# Reshaping a nanobody against a peptidase C39-like domain

The surface covered by this nanobody was a patch of loops and adjoining helices on a peptidase C39-like domain-containing protein from Secundilactobacillus. It offered acidic side chains, exposed backbone, and the nonpolar faces of proline, methionine and phenylalanine.

Target sequence: MKIKRSPSGRNFISEARASEEYFVRPETLPEILSNQEIKTTEIRFYGKHLWYHAEFEGQLVGWVKKAAIKTNYRRLDVPLMAGDNDVAGALSMLLAYFDKPFDYDELVTQFKDLDTTAAQAKIGDTIRYSGAVSRDISGATLKTLKRQIDRGRPVIVMIADSSQSLYASPRFVVVTGYSRRNIFYNDAVLNRKLKTTNQTLKKGWQGSQFYAISC

Starting nanobody: EVQLVESGGGLVQPGGSLRLSCAASGFTFSDFSMSWVRQAPGKGLEWVATIKNNDGAIDYVDSVKGRFTISRDNAKKSLYLQMNSLRAEDTAVYYCAAYNRDSRGDNGYKFYRGQGTLVTVSS

A model of the two together, with the target as the first chain:
Amino acid sequence: MKIKRSPSGRNFISEARASEEYFVRPETLPEILSNQEIKTTEIRFYGKHLWYHAEFEGQLVGWVKKAAIKTNYRRLDVPLMAGDNDVAGALSMLLAYFDKPFDYDELVTQFKDLDTTAAQAKIGDTIRYSGAVSRDISGATLKTLKRQIDRGRPVIVMIADSSQSLYASPRFVVVTGYSRRNIFYNDAVLNRKLKTTNQTLKKGWQGSQFYAISC
Amino acid sequence: EVQLVESGGGLVQPGGSLRLSCAASGFTFSDFSMSWVRQAPGKGLEWVATIKNNDGAIDYVDSVKGRFTISRDNAKKSLYLQMNSLRAEDTAVYYCAAYNRDSRGDNGYKFYRGQGTLVTVSS
């Protein structure tokens, strides 16, 4: 496990004080930085929270709240690549991540004047012609999407329901990661790495019938 | 000014061999992964082979494995494709391509492609 937040008086109970029947706030906090690895061997429920018995660098250091531990977080290093064409931009970022050659201007030419259905169909061919495997997982759940990220695969999705979601019109983006409550993604047209809630993404993604493709 | 100049294409009978060359200039050749891509008449671009800059890893499209050999010479800033046991379906314009990802930031994928050399495999 990795620590999400450094120990504080709100999220940590020292080993010396954890031997008491009641947990008390420690006066001394271990210096464990965000993202550092800890081991956990024991779980205790106290004060409406789950507490994990933490070992850091081979030493038991005390108890940390579940909320202070990264349990469901991953971000892939997908290059952000700016472009005026969303599908060509999404393909460029995906292919760059998998270290495949592509020509952005050629992609723009191939995808101009295509409607969203034709664009969706052509993305798989384009991936294959770039020397990558095409993995169409359309109809996927959010769980399946996150599993691709866990396996090191960014995913192109289309956000299609724009009325009360992410975009005014359909948009191809690349999902690059997640946390407990959020999805991380790259938008080539906005030239930004973004995040949104799981529910906001799912709502917009449903409009494309959960279109999803990766390498 | 970046230049990639392919040579060595021509007409050859099935079963024959050709060696393609690509002379590169205007960029630090050793920083780029190099590929051959091809375009058959009326078709899209197809990736053929890559030789990576960092570890020298080589990969081929399945249809050419065992017949084609990619190589590079960083001192001569040159890329090569040895093509043996040529088939009619290998007929295409062959392009030399160079690419790398800018490691410093959120933008920067450089891709260069030459003008191509025609390979025709016909009886």
């Amino acid at each position: 496990m990795k620590i999400k937040r450094s120990p504080s008086g709100r999220n940590f109970i020292s080993e010396a004080r954890a031997s008491e029947e009641y947990f008390v706030r420690p006066e001394t906090l271990p210096e464990i930085l965000s993202n550092q690895e800890i081991k956990t061997t024991e779980i205790r429920f106290y004060g409406k929270h789950l507490w994990y018995h933490a070992e850091f660098e081979g030493q038991l250091v005390g108890w940390v709240k579940k909320a202070a531990i990264k349990t469901n977080y991953r971000r892939l290093d997908v290059p952000l690549m700016a472009g005026d064409n969303d599908v060509a931009g999404a393909l460029s970022m995906l292919l760059a991540y998998f270290d495949k050659p592509f020509d952005y201007d050629e992609l723009v030419t191939q995808f101009k004047d295509l409607d969203t259905t034709a664009a969706q169909a052509k993305i798989g061919d384009t991936i294959r012609y770039s020397g990558a495997v095409s993995r169409d997982i359309s109809g996927a759940t959010l769980k399946t999407l996150k599993r691709q990220i866990d396996r090191g695969r960014p995913v192109i999705v289309m956000i299609a329901d724009s009325s009360q979601s992410l975009y005014a019109s359909p948009r191809f983006v690349v999902v690059t990661g997640y946390s407990r409550r959020n999805i991380f993604y790259n938008d080539a047209v906005l030239n930004r790495k973004l995040k949104t809630t799981n529910q906001t993404l799912k709502k917009g993604w449903q409009g494309s019938q959960f279109y999803a493709i990766s390498c | 000014e970046v230049q990639l100049v392919e040579s060595g294409g021509g007409l050859v009978q099935p079963g024959g061999s050709l060696r393609l060359s690509c002379a590169a200039s205007g960029f630090t050749f050793s920083d780029f992964s190099m590929s051959w891509v091809r375009q058959a008449p009326g078709k899209g671009l197809e990736w053929v082979a890559t030789i990576k800059n960092n570890d020298g890893a080589i990969d081929y499209v399945d249809s050419v494995k065992g017949r084609f050999t990619i190589s590079r010479d960083n001192a001569k800033k040159s890329l090569y494709l040895q093509m043996n046991s040529l088939r009619a379906e290998d007929t295409a314009v062959y392009y030399c391509a160079a690419y790398n990802r800018d490691s410093r930031g959120d933008n920067g994928y450089k891709f260069y492609r030459g003008q191509g050399t025609l390979v025709t495999v016909s009886s």

Residues are numbered sequentially along each chain, not by an antibody scheme. All structures and binding outcomes here were predicted from models of the interface, and none was measured.

At the start, the binder's CDR3 loop laid Y99, Y109 and F111 along the target loop from D99 to D103, while binder R101 paired with target D77. From CDR2, K52 formed a salt bridge with target D99, and framework W47 made a backbone hydrogen bond with target Y129.

## Variant 1: Y99H+R101I+F111Y

Against the starting design, Y99H+R101I+F111Y won on predicted binding. In CDR3, Y99 had hydrogen-bonded to the backbone of target D99, whereas H99 bonded to its side chain and still rested on target D99, K100 and P101. Binder I101 gave up the arginine's salt bridge and hydrogen bond to target D77 but stayed against P79. Binder Y111 covered target P101, F102 and D103, as the phenylalanine had.

The pose shifted, and S33 in CDR1 also gained a hydrogen bond to target D99. Better pairing of that carboxylate may explain the gain, although these changes were made together and shared the result. All three were carried forward.

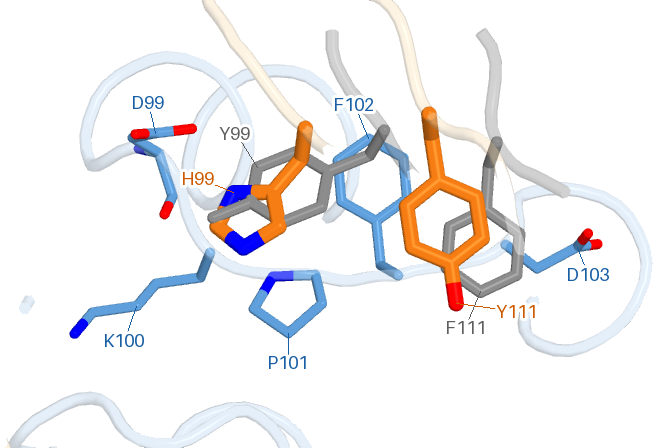
Y99H and F111Y are shown with target D99 through D103, with old side chains gray, new ones orange and target residues blue. Here and below, any dashes link polar atoms that lie close in one sampled model; the discussion ignores those that don't recur across predictions.

## Variant 2: Y109V

Predicted binding deteriorated sharply after Y109V. The CDR3 tyrosine had lain against target M81, A96 and F102 and hydrogen-bonded to the backbone of target K100. With valine, the binder could not be placed reliably. A short, branched side chain probably could neither span that nonpolar patch nor replace the polar contact, and Y109 stayed.

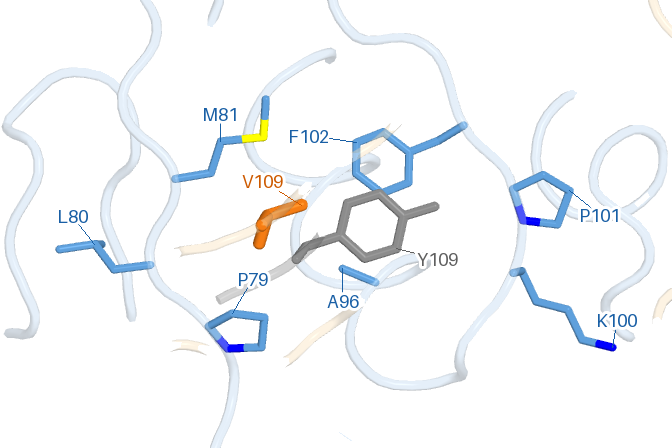
Y109V is shown with target residues including M81, A96, K100 and F102.

## Variant 3: Y109L

After Y109L, the expected affinity was far lower, and no dependable model of the complex emerged. Leucine is longer than valine and suits greasy surfaces, but it too lacks a flat ring and a hydroxyl. Hydrophobicity alone therefore seemed insufficient beside target M81, A96 and F102, and the tyrosine was kept.

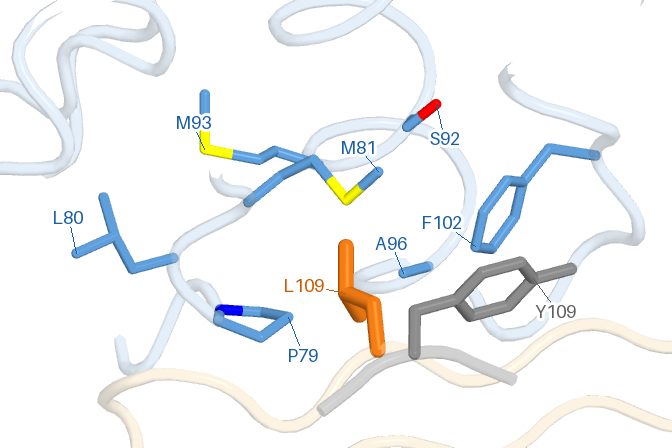
Y109L is shown with target residues including L80, M81, A96 and F102.

## Variant 4: H99T

Against the best design so far, H99T lost heavily on predicted binding. The CDR3 histidine had bonded to target D99 while leaning on K100 and P101, but the threonine variant had no trustworthy bound arrangement. Threonine can donate a hydrogen bond, yet it may have been too short to reach the carboxylate and cover the loop. The binder kept H99.

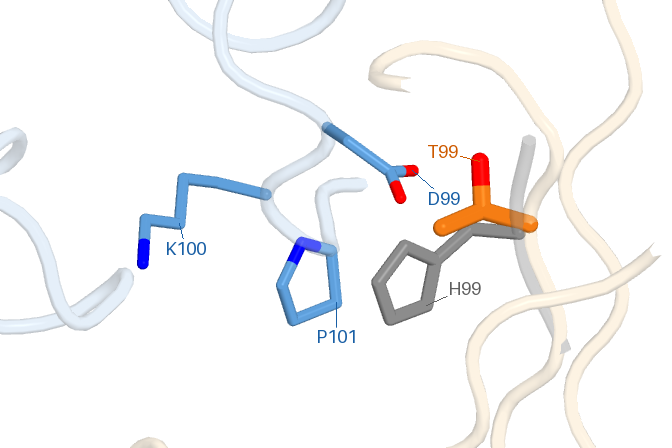
H99T, laid onto the earlier design's pose, is shown with target D99, K100 and P101.

## Variant 5: Y111F

Modelled binding remained comparable after Y111F. Either ring at this CDR3 position lay across target P101, F102 and D103, suggesting that the hydroxyl contributed little. Binder L45 gained contact with target E106, and binder I101 with target Y97, without a net benefit. Y111 was retained.

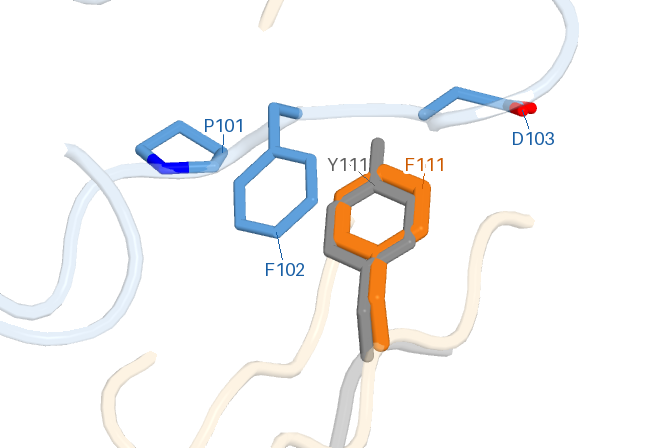
Y111F is shown with target P101, F102 and D103.

## Variant 6: H99Y

After H99Y, the computed affinity was much lower. Restoring the original tyrosine removed the histidine that had bonded to the side chain of target D99, and the binder's placement became uncertain. Because this reversal was made alone, it suggested that histidine had been an important part of the first variant. It was not adopted.

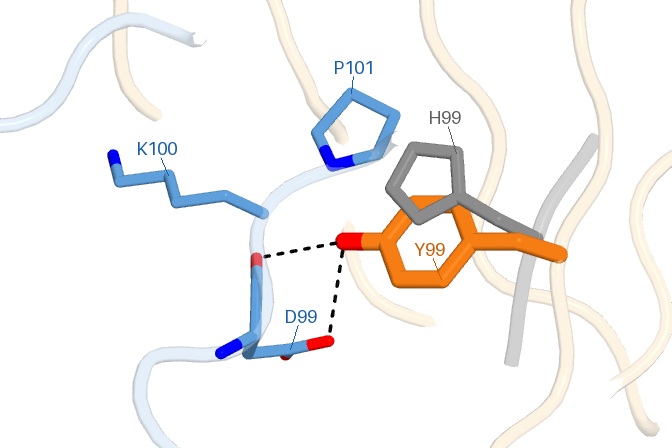
H99Y is shown with target D99, K100 and P101.

## Variant 7: H99R

H99R was predicted to lose by a wide margin to the best design so far. A positive charge might seem a natural partner for target D99, but no convincing complex resulted. Arginine is long and flexible, and perhaps fitted poorly where the compact histidine ring had met target D99, K100 and P101. Histidine again stayed.

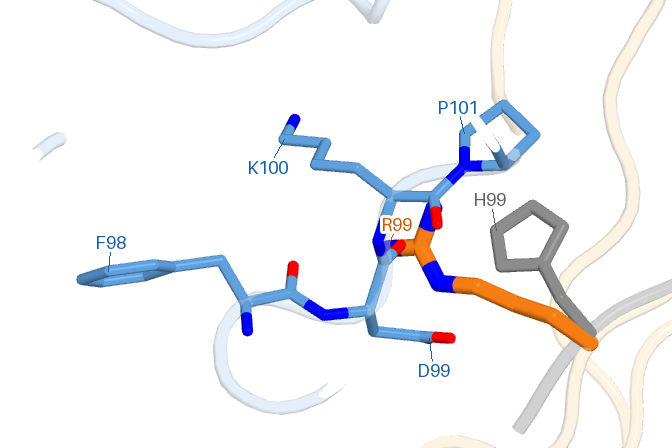
H99R, laid onto the earlier design's pose, is shown with target F98, D99, K100 and P101.

## Variant 8: S103R

Predicted binding improved after S103R. Serine at this CDR3 position had only grazed target D77, whereas arginine hydrogen-bonded to the backbone of Y97 in a target helix. Backbone carbonyls are good acceptors for arginine, and the longer side chain plausibly reached a partner that serine could not. R103 joined the best design so far.

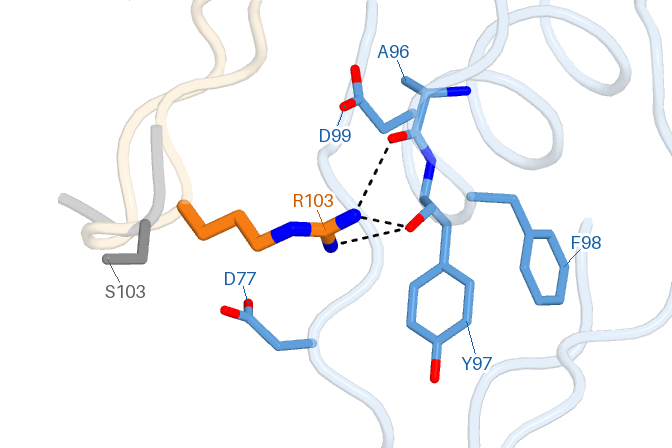
S103R is shown with target D77 and A96 through D99.

## Variant 9: N53H

After N53H, the expected affinity was about the same. The CDR2 asparagine had made no lasting contact, and histidine merely brushed target D99. Being near that aspartate was apparently not enough without a well-placed hydrogen bond, and the change was left out.

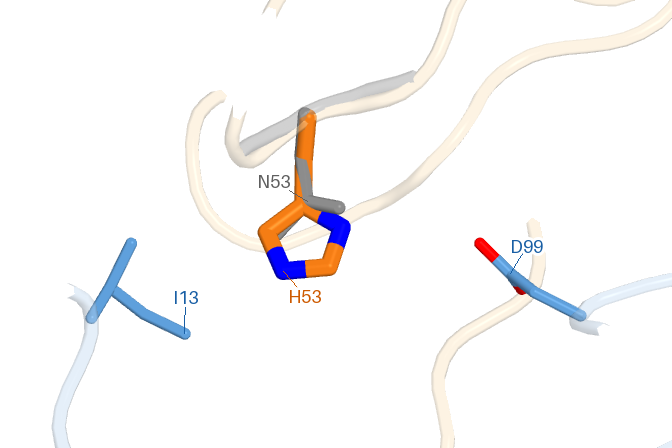
N53H is shown with target I13 and D99, with the old binder laid onto the new pose.

## Variant 10: R104S

Against the best design so far, R104S roughly tied on predicted binding. Neither side chain at this CDR3 position engaged the target steadily, which probably explains why removing the charge mattered little. Adjacent residues in a loop, such as binder R103 and R104, can play very different roles. R104 remained.

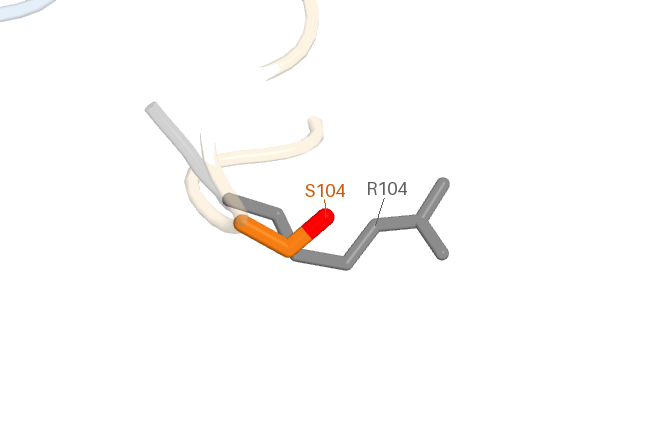
R104S is shown with no target residue close enough to be drawn.

## Variant 11: S33T

Computed binding stayed comparable after S33T. Serine and threonine both carry a hydroxyl, and each hydrogen-bonded from CDR1 to target D99, so the added methyl group seemed to be tolerated. Framework V37 also came against target P101, with no clear advantage. The binder kept S33.

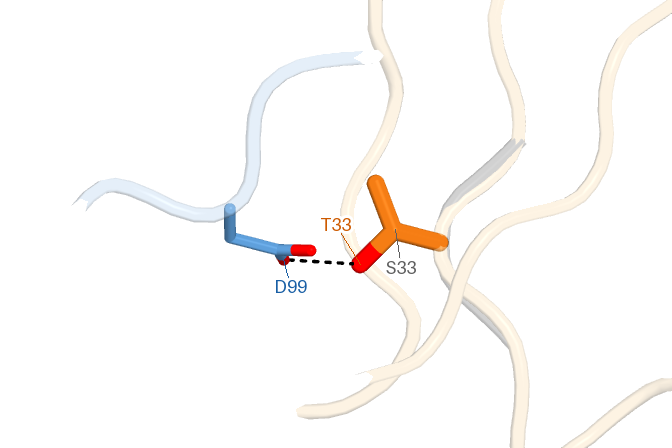
S33T is shown with target D99, with the old binder laid onto the new pose.

## Variant 12: I101W+N107R+Y111L

After I101W+N107R+Y111L, all in CDR3, the predicted affinity was far lower. Binder I101 had touched target P79, whereas tryptophan settled on target A96, D99, P101 and F102 and bonded to the backbone of K100. Binder N107 had skimmed target L80 and M81, and arginine did no more at target M81, A82 and G83. Binder L111 held on to target P101 and F102 but lost D103.

The binder shifted, and its D59 gained a salt bridge with target K100. However, binder H99 left target K100, and binder Y109 lost its hydrogen bonds to the backbone of target K100 and F102. The tryptophan may have competed for the tyrosine's site, although the changes were not tested separately. None was kept.

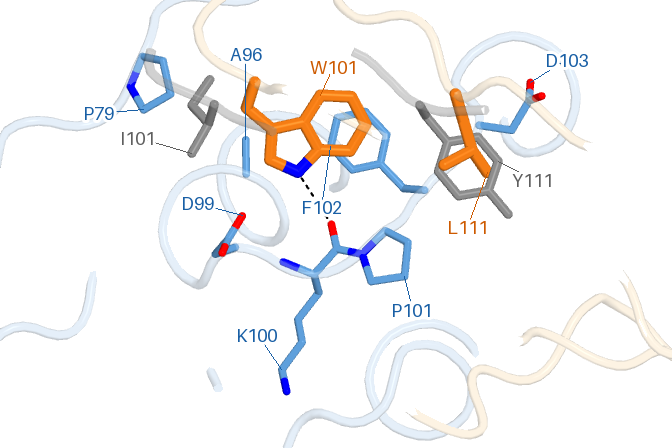
I101W and Y111L are shown with target P79, A96 and D99 through D103.

## Variant 13: H99Y

H99Y, now made with binder R103 present, lost heavily on modelled binding against the best design so far. Tyrosine bonded to the backbone of target D99 instead of its side chain and no longer touched target K100. Binder S33 also lost its bond to target D99, and binder Y109 lost its hold on target A96 and the K100 backbone.

Binder R103 gained contact with target P79, but the larger ring seemed to have unsettled the surrounding network. H99 was retained.

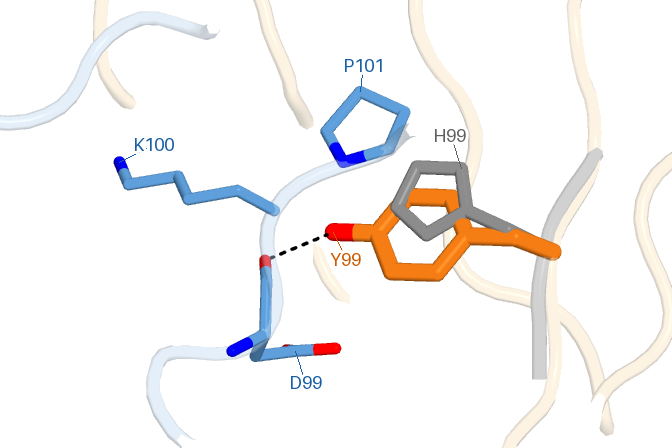
H99Y is shown with target D99, K100 and P101, with the old binder laid onto the new pose.

## Variant 14: H99Y+N107S+Y111F

Predicted binding deteriorated after H99Y+N107S+Y111F. Binder Y99 again exchanged the bond to the side chain of target D99 for one to its backbone. Binder S107 lost the asparagine's faint contact with target L80 and M81, while binder F111 preserved the packing on target P101, F102 and D103.

Elsewhere, binder S33, I101 and Y109 parted from target D99, P79 and A96, respectively. The contacts did not explain why the setback was smaller than with H99Y alone. The set was discarded.

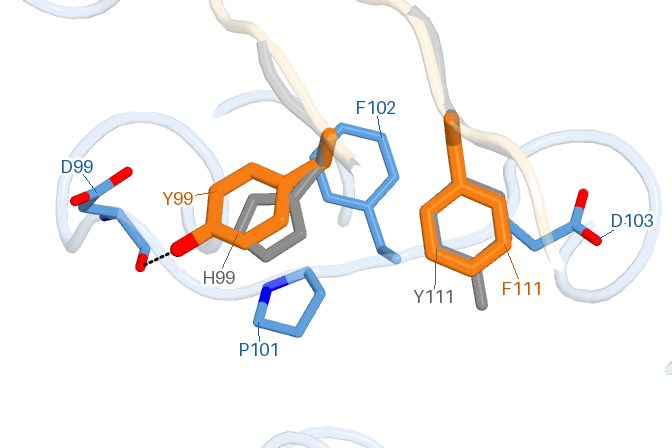
H99Y and Y111F are shown with target D99, P101, F102 and D103, with the old binder laid onto the new pose.

## Variant 15: G105N

After G105N, the expected affinity was higher. The CDR3 glycine had made no stable contact, and asparagine only just reached target P79, so most of the differences lay elsewhere. Binder V37 met target P101, binder N100 formed a backbone hydrogen bond to target D99, and binder I101 settled against that aspartate. Meanwhile, binder H99 lost contact with target K100, and binder Y111 with target D103.

Glycine is unusually flexible, and replacing it may have favored a loop shape that fitted better around target D99. N105 was carried forward.

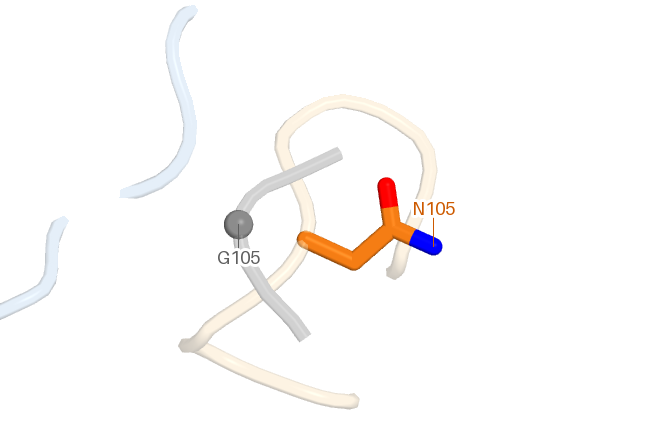
G105N is shown with no target residue close enough to be drawn.

## Variant 16: S35F

Against the best design so far, S35F lost badly on predicted binding. The small CDR1 serine had sat at the edge of contact with target P101, and the phenylalanine variant could not be positioned with confidence. Aromatic rings often stack well on proline, but there was probably no room for one here. S35 stayed.

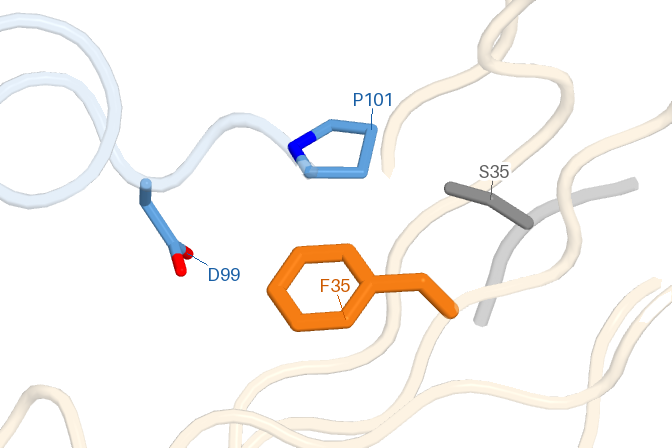
S35F is shown with target D99 and P101.

## Variant 17: Y109V

Modelled binding fell steeply after Y109V, this time with binder R103 and N105 in place. Tyrosine had covered target M81, A96 and F102 and bonded to the backbone of K100 and F102. Valine again left no credible bound structure, suggesting that the gains elsewhere in CDR3 could not replace this anchor. The change was dropped.

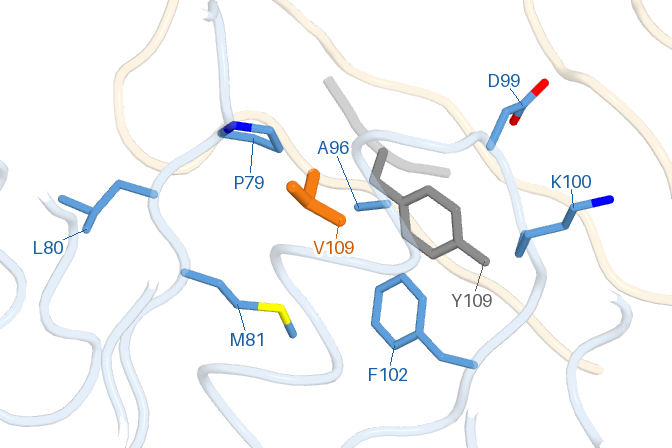
Y109V is shown with target residues including M81, A96, K100 and F102.

## Variant 18: D106V

After D106V, the computed affinity was far lower. The CDR3 aspartate had formed a salt bridge with K193 on a target strand, while touching target L80 and hydrogen-bonding to its backbone. Valine kept only the packing, and the binder moved.

Binder D59 gained a salt bridge with target K100, binder R103 bonded to the backbone of target D77, and binder Y111 regained target D103. However, binder V37 left target P101, and the backbone-mediated bonds from binder H99 and N100 to target D99 disappeared. The aspartate's polar contacts had probably helped hold the loop in register, and D106 was kept.

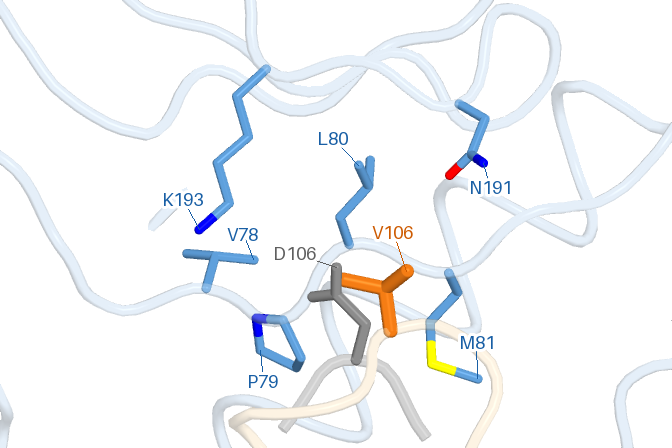
D106V is shown with target V78 through M81, N191 and K193.

## The resulting design

The best design overall combined Y99H+R101I+S103R+G105N+F111Y. It was predicted to bind far better than the starting nanobody, and its interface was modelled with confidence.

Final sequence: EVQLVESGGGLVQPGGSLRLSCAASGFTFSDFSMSWVRQAPGKGLEWVATIKNNDGAIDYVDSVKGRFTISRDNAKKSLYLQMNSLRAEDTAVYYCAAHNIDRRNDNGYKYYRGQGTLVTVSS

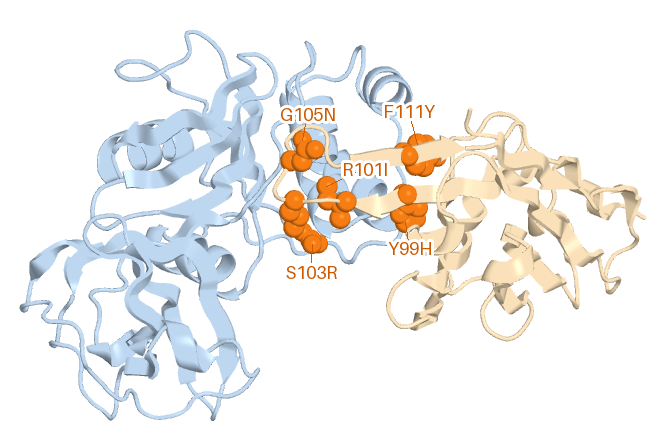
The whole final complex is shown with the target pale blue, the binder pale orange and the side chains that differ from the start as orange spheres.

## What this target wants from a binder

The predictions favored a binder that surrounded target D99 with well-placed hydrogen bond partners: histidine at binder position 99, a small hydroxyl side chain at 33, and the backbone of N100. They also favored tyrosine at binder position 109, covering target M81, A96 and F102 while bonding to nearby backbone. At binder position 111, either tyrosine or phenylalanine suited target P101 and F102.

Around this core, the models preferred binder R103 reaching the backbone of target Y97, binder D106 joining target L80 and K193, and asparagine over glycine at binder position 105. Binder I101 lay against target A96 and D99. Framework V37, W47 and R113 met target P101, Y129 through G131, and E106, respectively, but were never varied. The changes tried at binder positions 53 and 104 made little difference.

The predictions argued against valine or leucine at binder position 109, threonine, arginine or tyrosine at 99, a bulky ring at 35, and valine in place of the acid at 106. New contacts tended not to pay when they came at the cost of the hydrogen bonds to target D99 and its neighboring backbone.